# Nanobody design against an acyl carrier protein

The target was an acyl carrier protein from uncultured Draconibacterium sp.

Target sequence: MTTTEQTQKIRDFLINHIGSDKFSDKEDLFKQGLVNSLFAMELVNFIETEFGFEISNEDLKLDNFRSVDALNTLVLKNKN

Starting nanobody, numbered sequentially along its chain: QVQLVESGGGLVRTGGSLRLSCAASGSIRYAIRLKWYRQAPGLQREWIATIYFYRPPKYASSVEGRFTGSRENEETVYLYLNNLEPEDTAVYYCEVYLFMGVGGYWGQGTQVTVSS

The two are predicted to dock like this:
């Protein structure tokens, strides 16, 4: 899976939740009020199932889920 | 850090059933997953179940169809052990994964002993 395909899967999931594509890949989704911590649990589930890995305890922290860029970094860290 | 206490173990005959509980010292409402392990004397700790809150649980092949996990509330998860066999004799442990919290630790465990 290319980085472009990875990013688009993440963006599509977020767009479906937020109801808009009007956010950048660097934007802090929690600070902007676009997502909340309850949704973050769904986001963890999405990342684990879509990309086929378990996120470690160390990585289950908000900073890794704040933006598309952060999510991309988290996925790349756990891929071969 | 959430502390976990396993309980519900005991002595049962082959074919019997037990309900284990994993009780947390604080809320696990936002737990990503809870894992159950067991350790028989002289053996390495064995993963046996992962309880998710947003998808079906997963089980090791050695226990699939016999063990069922479920969430009771924001502080407690159960593991139902059915059709127990002597090979299920072990100390059982739980571990929790929390978003935004410190999880991942098991307690002292609870002993399950299955006699013939």
């Amino acid at each position: 899976m290319t980085t472009t395909e990875q990013t688009q899967k993440i963006r599509d999931f977020l767009i479906n939740h937020i109801g808009s594509d009007k956010f950048s890949d660097k934007e802090d989704l929690f600070k902007q009020g676009l997502v909340n911590s309850l949704f973050a649990m769904e986001l963890v589930n999405f990342i684990e199932t879509e990309f086929g890995f378990e996120i470690s305890n160390e990585d289950l922290k908000l900073d890794n889920f704040r933006s598309v860029d952060a999510l991309n970094t988290l996925v790349l860290k756990n891929k071969n | 850090q959430v502390q976990l206490v396993e309980s519900g173990g005991g002595l049962v005959r082959t074919g019997g059933s037990l309900r284990l509980s994993c009780a947390a010292s604080g809320s696990i409402r936002y737990a990503i997953r809870l894992k159950w392990y067991r350790q028989a004397p002289g053996l390495q700790r064995e993963w046996i179940a992962t309880i998710y809150f947003y998808r079906p649980p997963k089980y090791a092949s050695s226990v699939e169809g016999r063990f069922t996990g479920s969430r009771e509330n924001e502080e407690t998860v159960y593991l139902y052990l059915n059709n127990l066999e002597p090979e299920d004799t072990a100390v059982y442990y739980c571990e929790v994964y929390l978003f935004m919290g410190v999880g991942g630790y098991w307690g002292q465990g609870t002993q399950v002993t299955v006699s013939s």

All structures and binding outcomes described here were predicted by computer, and none was measured in an experiment.

## Variant 1

With methionine in place of Tyr30, leucine in place of Ile32 and tryptophan in place of Lys35, all in the binder's CDR1, computed binding went down from the baseline, the starting design. Tyr30 had rested on target Leu38 and Met41, Ile32 on target Met41, Val44 and Leu60, and Lys35 had formed a salt bridge with target Glu54. Tryptophan cannot supply that charge, but the variant had no reliable pose, so the cause stayed uncertain.

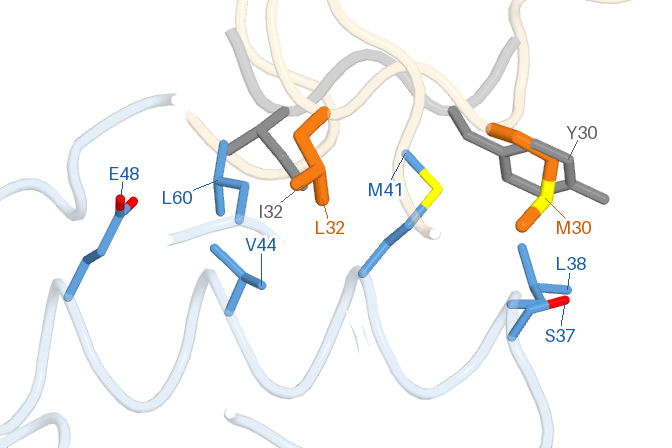
Leucine in place of Ile32 and methionine in place of Tyr30 near target Leu38, Met41 and Val44, with old side chains gray, new ones orange and target residues blue. Dashes in these pictures mark polar contacts in a single prediction; the text counts only contacts that most of the models share.

## Variant 2

The predicted effect of valine in place of Arg29, leucine in place of Arg33, arginine in place of Tyr54 and phenylalanine in place of Tyr97 was negative. Binder Arg33 had formed salt bridges with target Glu48 and Glu54 and a hydrogen bond to the backbone of target Ile55. Leucine can do neither, a plausible cost, although the new complex could not be modelled with confidence.

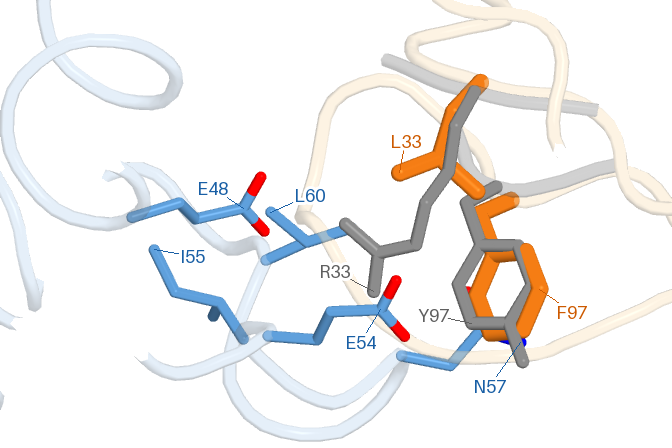
Leucine in place of Arg33 and phenylalanine in place of Tyr97, laid onto the baseline pose near target Glu48, Glu54 and Asn57.

## Variant 3

Tryptophan in place of Tyr54, in CDR2, was predicted to be neutral. Both rings lay against Met41 and Asn45 on a helical part of the target, so the larger one apparently found nothing more to grip. The baseline kept its tyrosine.

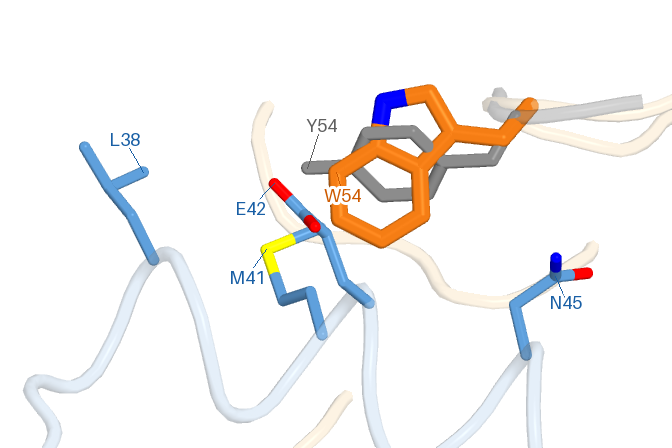
Tryptophan in place of Tyr54, beside target Met41 and Asn45.

## Variant 4

Tryptophan in place of Tyr30, glycine in place of Arg33 and aspartate in place of Gly104 made the modelled interaction weaker. Binder Gly104 had only grazed target Asn57, whereas Arg33 had paired with two target glutamates. Removing that side chain may have mattered, but no dependable pose emerged and the substitutions were not tested separately.

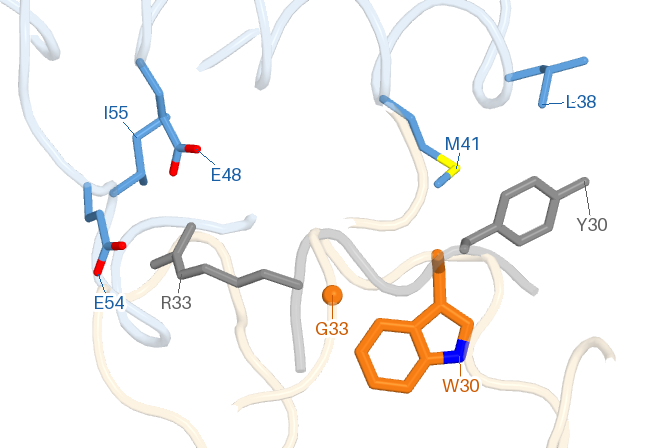
Glycine in place of Arg33 and tryptophan in place of Tyr30, laid onto the baseline pose near target Met41, Glu48 and Glu54.

## Variant 5

Histidine in place of Arg55, leucine in place of Tyr97 and isoleucine in place of Phe99 were together predicted to be deleterious. In the baseline, Phe99 of CDR3 sat among target Ala40, Val44, Leu60, Leu62 and Phe65, while Arg55 of CDR2 paired with target Glu48. Isoleucine may cover that hydrophobic patch less fully, and histidine is mostly uncharged. There was no trustworthy pose to check either idea.

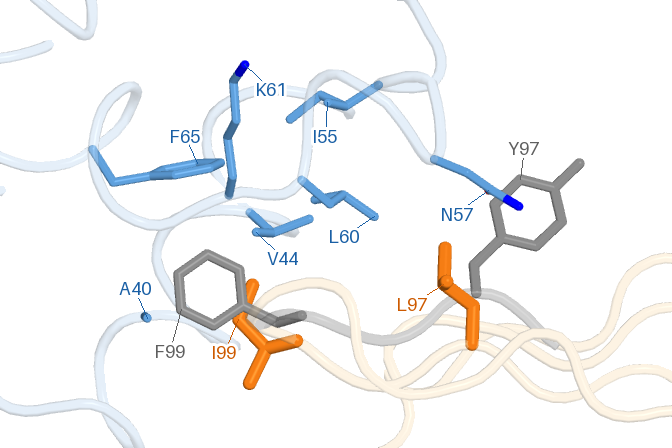
Isoleucine in place of Phe99 and leucine in place of Tyr97, with target Val44, Asn57, Leu60 and Phe65.

## Variant 6

This variant carried asparagine in place of Arg33, leucine in place of Tyr97 and tyrosine in place of Gly104, and computed binding fell. Its placement on the target was uncertain. Asparagine lacks the reach and charge with which Arg33 had engaged the target's glutamates, and leucine may not have reproduced the fit of Tyr97 against target Asn57 and Leu60.

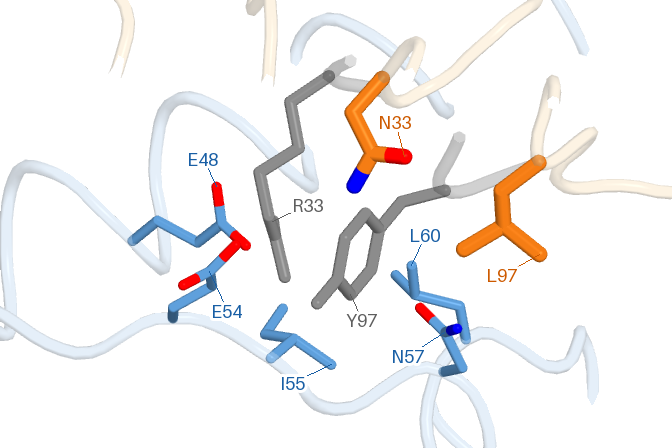
Asparagine in place of Arg33 and leucine in place of Tyr97, near target Glu48, Glu54 and Asn57.

## Variant 7

Leucine in place of Arg29, glutamate in place of Tyr30, valine in place of Tyr54 and glutamine in place of Arg55 had a negative predicted effect. An acid replaced the ring that had covered target Leu38 and Met41, and binder position 55 lost the charge that had paired with target Glu48. Either could have hurt, but the new contacts could not be established.

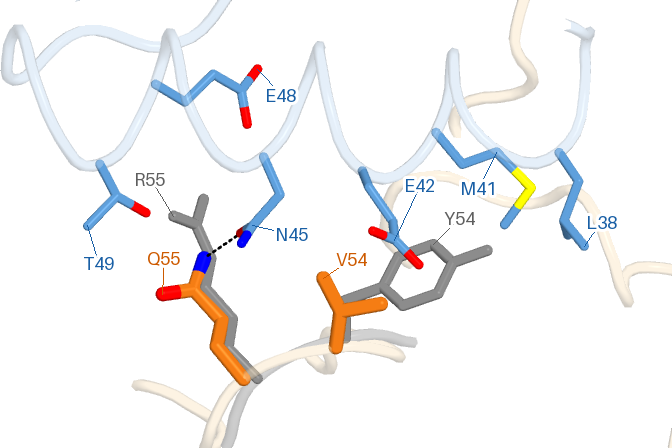
Valine in place of Tyr54 and glutamine in place of Arg55, beside target Met41, Asn45 and Glu48.

## Variant 8

With leucine in place of Ala31, threonine in place of Val96 and isoleucine in place of Leu98, the modelled interaction got weaker. These binder positions had touched the target lightly at most, so contacts did not explain the result. No convincing pose was found; altered support for the binder's loops is one possible cause.

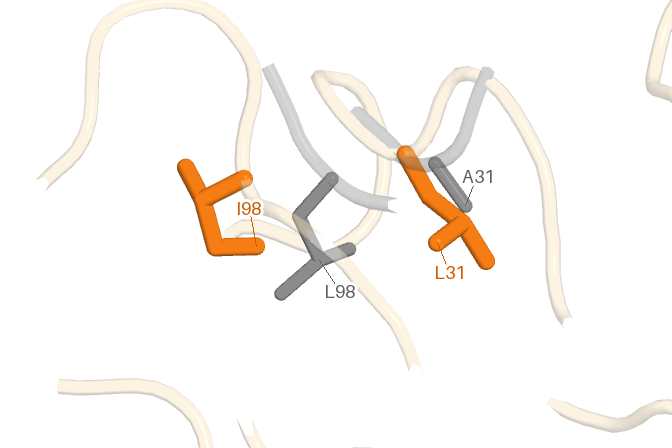
Leucine in place of Ala31 and isoleucine in place of Leu98, with no target residue near enough to draw.

## Variant 9

Asparagine in place of Tyr30, arginine in place of Tyr54, glycine in place of Arg55 and serine in place of Tyr97 left computed binding about level. The binder gave up most packing at position 30, the salt bridge from position 55 to target Glu48, and the contact of Phe99 with target Val44. In exchange, Arg54 paired with target Glu42, Ser97 hydrogen-bonded to target Asn57, and binder Tyr52 engaged target Asn45 and Glu48. Gains and losses seemed to cancel, and the baseline stood.

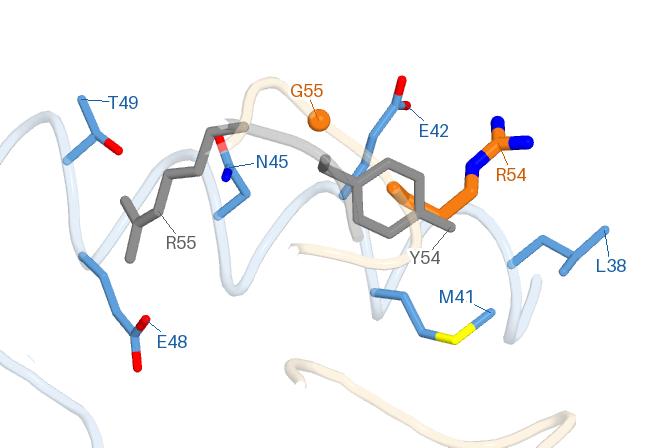
Arginine in place of Tyr54 and glycine in place of Arg55, with target Glu42, Asn45 and Glu48.

## Variant 10

Isoleucine in place of Tyr30, on its own, was predicted to be deleterious. The tyrosine had lain across target Leu38 and Met41, while the variant could not be placed reliably. Hydrophobicity alone was apparently not enough, and a flat ring may suit this surface better than a branched chain.

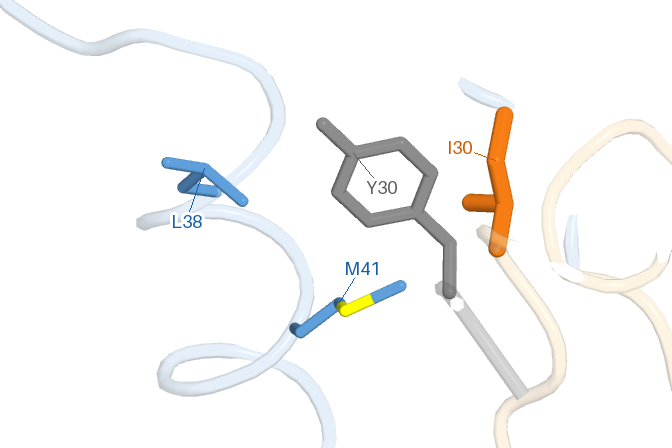
Isoleucine in place of Tyr30, next to target Leu38 and Met41.

## Variant 11

The predicted effect of phenylalanine in place of Tyr30, arginine in place of Lys35, threonine in place of Tyr54 and arginine in place of Gly103 was neutral. Binder Phe30 still covered target Leu38 and Met41, and Arg35 preserved the salt bridge to target Glu54, suggesting that similar chemistry could serve at both positions. Thr54 hydrogen-bonded to target Asn45, and Arg103 leaned on target Asn57. None was carried forward.

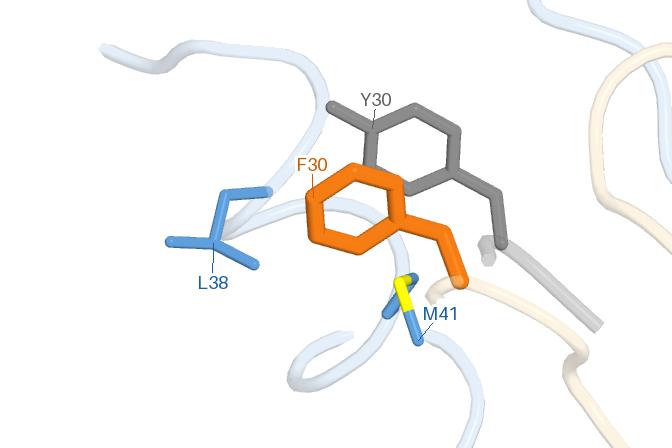
Phenylalanine in place of Tyr30, next to target Leu38 and Met41.

## Variant 12

Glycine in place of Tyr52, methionine in place of Tyr54, asparagine in place of Leu98 and serine in place of Gly103 sent computed binding down. Glycine removed the binder side chain that had hydrogen-bonded to target Glu54 and may have loosened CDR2. Without a credible pose, no single substitution could be blamed.

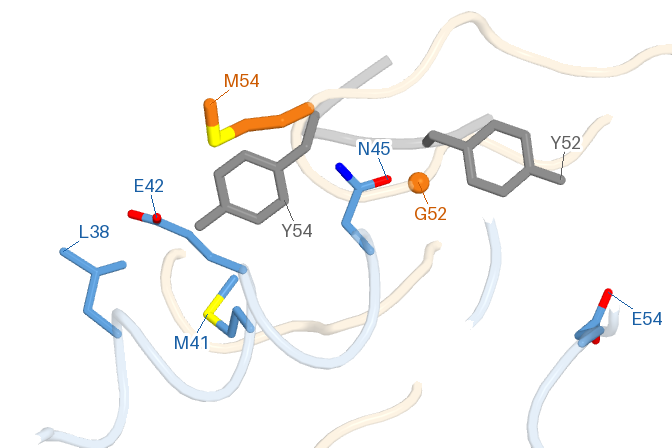
Methionine in place of Tyr54 and glycine in place of Tyr52, near target Met41, Asn45 and Glu54.

## Variant 13

With valine in place of Ile32, alanine in place of Tyr54 and glycine in place of Met100, the modelled interaction got stronger. Val32 kept target Val44 and Leu60, and Ala54 kept target Asn45, but both let go of target Met41. Gly100 lost the packing against target Leu62 while retaining the backbone hydrogen bond to target Leu60, which needs no side chain. Binder Tyr30 also reached target Ser37.

Smaller residues may have let the loops settle more comfortably, though the contacts alone did not explain the gain. All three substitutions entered the baseline.

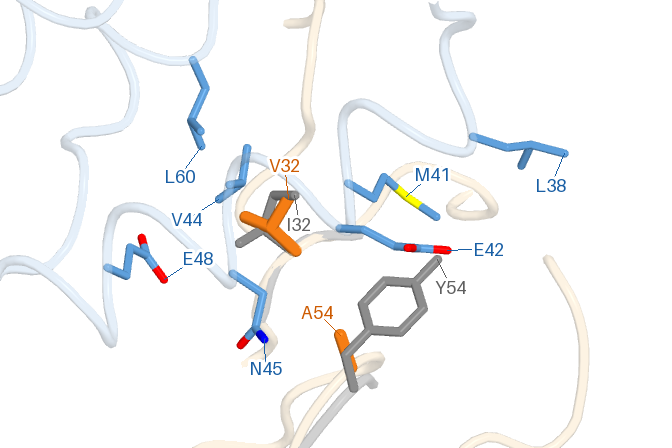
Valine in place of Ile32 and alanine in place of Tyr54, with target Met41, Val44, Asn45 and Leu60.

## Variant 14

Serine in place of Tyr97, in CDR3, was predicted to be beneficial. Where the ring had pressed against target Asn57, serine made a hydrogen bond to it. Binder Arg33 gained its own hydrogen bond to that asparagine and Arg55 packed against target Glu48, although Tyr52 lost its bond to target Glu54. A small hydroxyl side chain probably suited the polar amide and left room for Arg33. Ser97 was carried forward.

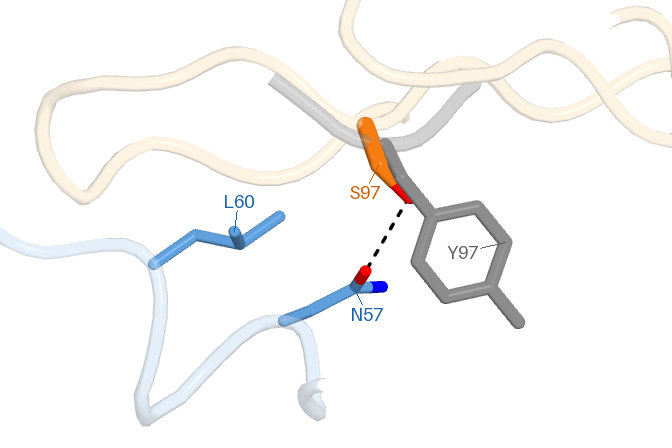
Serine in place of Tyr97, beside target Asn57 and Leu60.

## Variant 15

Threonine in place of Tyr30, glutamine in place of Ser97 and alanine in place of Gly100 had a negative predicted effect. Thr30 lost target Leu38 and only brushed Met41. Gln97 still hydrogen-bonded to target Asn57, but binder Arg33 no longer did, perhaps crowded out by the longer side chain. Ala100 preserved the backbone bond to target Leu60, so the visible losses lay elsewhere.

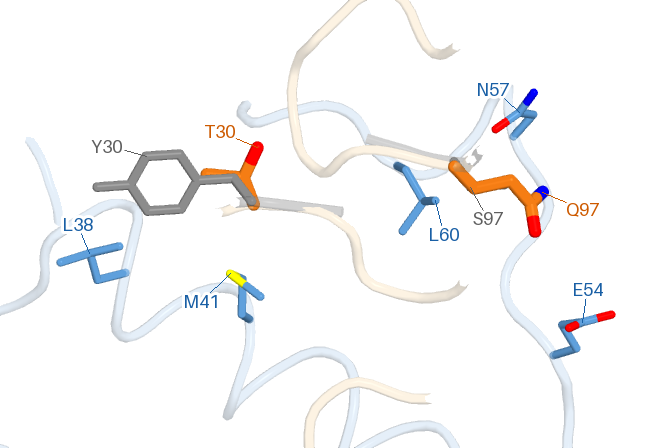
Glutamine in place of Ser97 and threonine in place of Tyr30, with target Leu38, Met41 and Asn57.

## Variant 16

This variant carried asparagine in place of Ala54, alanine in place of Gly101, serine in place of Val102 and glutamate in place of Gly103, and computed binding went up. Asn54 settled against target Asn45, which alanine had only skimmed in the current baseline. In CDR3, position 101 lost a backbone hydrogen bond to target Leu60, and all three new residues made just glancing contacts around target Asn57.

The closer fit of the two asparagines may have helped, as may a less flexible CDR3, but neither was isolated. The variant became the baseline.

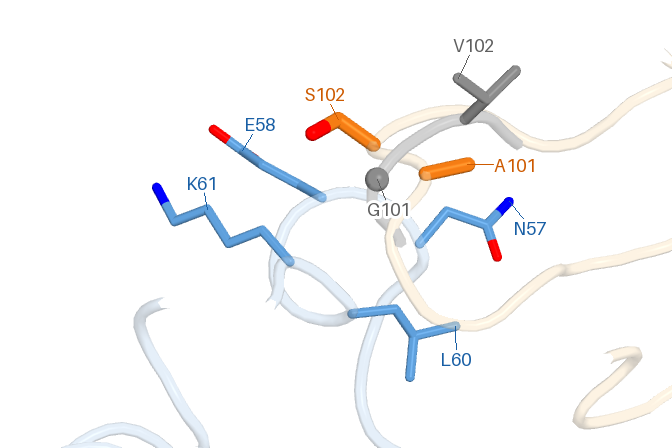
Alanine in place of Gly101 and serine in place of Val102, near target Asn57, Glu58, Leu60 and Lys61.

## Variant 17

With alanine in place of Asn54, glycine in place of Arg55 and aspartate in place of Pro56, the modelled interaction got much weaker. Binder Arg55 had held target Asn45, Glu48 and Thr49 through a hydrogen bond, a salt bridge and packing, almost all of which vanished. New contacts from binder Ala54 and Tyr52 evidently did not compensate. Exchanging proline for an acid may also have loosened CDR2 beside a negatively charged surface.

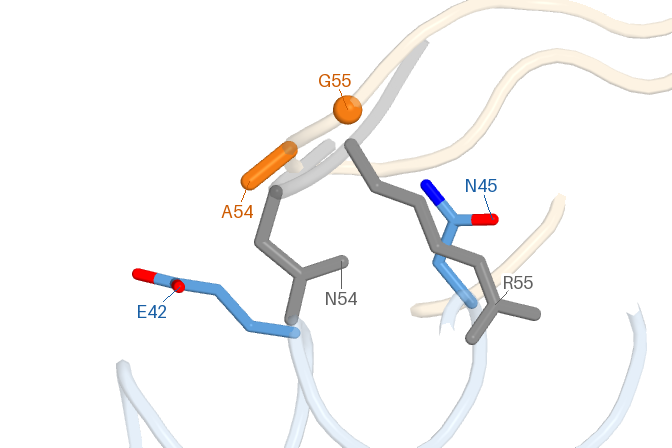
Glycine in place of Arg55 and alanine in place of Asn54, with the old binder laid onto the new pose near target Glu42 and Asn45.

## Variant 18

Serine in place of Arg29, asparagine in place of Tyr30, glycine in place of Arg55 and glutamate in place of Ser102 were predicted to be strongly deleterious. The binder lost its ring against target Ser37, Leu38 and Met41, one salt bridge to target Glu48, and the bond from Arg33 to target Asn57. Added packing, including Glu102 on target Glu58, did not offset this. Asn30 and Gly55 had both appeared in the neutral variant 9, so their cost probably depended on the accompanying residues.

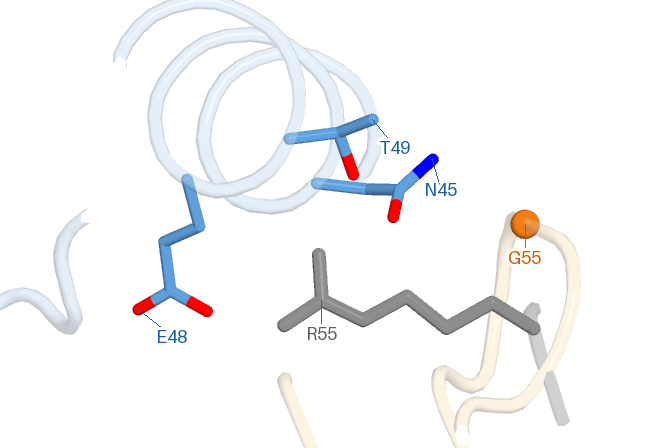
Glycine in place of Arg55, beside target Asn45, Glu48 and Thr49.

## Variant 19

Asparagine in place of Tyr30, histidine in place of Arg33, histidine in place of Tyr52 and tyrosine in place of Asn54 lowered computed binding sharply. His33 still touched target Glu48 and Glu54, hydrogen-bonding to the former, but lost both salt bridges and the bonds to target Ile55 and Asn57. Asn30 scarcely reached target Met41, and His52 had no lasting contact. These losses likely outweighed the packing of Tyr54 against target Met41 and Asn45.

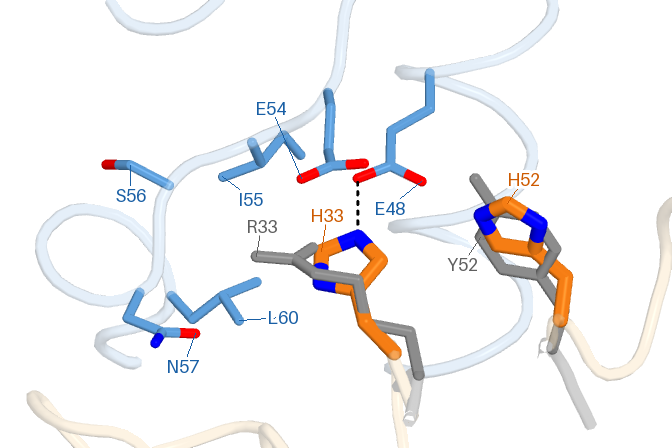
Histidine in place of both Arg33 and Tyr52, near target Glu48, Glu54, Ile55 and Asn57.

## What the predictions favor

The best design was variant 16, with far stronger predicted binding than the start and a moderately confident modelled interface. It carried Val32, Asn54, Ser97, Gly100, Ala101, Ser102 and Glu103.

Final sequence: QVQLVESGGGLVRTGGSLRLSCAASGSIRYAVRLKWYRQAPGLQREWIATIYFNRPPKYASSVEGRFTGSRENEETVYLYLNNLEPEDTAVYYCEVSLFGASEGYWGQGTQVTVSS

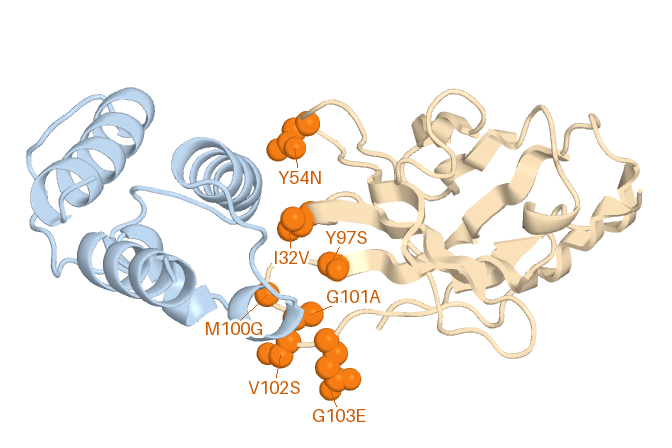
The whole final complex, with the target pale blue, the binder pale orange and side chains that differ from the start as orange spheres.

The predictions favored positive charge facing target Glu48 and Glu54, supplied by binder Arg33, Lys35 and Arg55. They also favored hydrophobic cover nearby: an aromatic ring at binder position 30 over target Leu38 and Met41, a compact aliphatic residue at 32 against target Val44 and Leu60, and Phe99 among target Phe30, Ala40, Val44, Leu62 and Phe65.

Around these anchors, smaller residues were preferred. Binder Ser97 joined Glu95 and Arg33 in hydrogen-bonding to target Asn57, Asn54 met target Asn45, and Gly100 bonded through its backbone to target Leu60.

The predictions argued against replacing Arg33, removing Arg55 without compensating contacts, putting a beta-branched residue at position 30 or restoring bulk at 97. Only isoleucine at 30, tryptophan at 54 and serine at 97 were tested alone, so the other preferences were inferred from contacts and combined substitutions.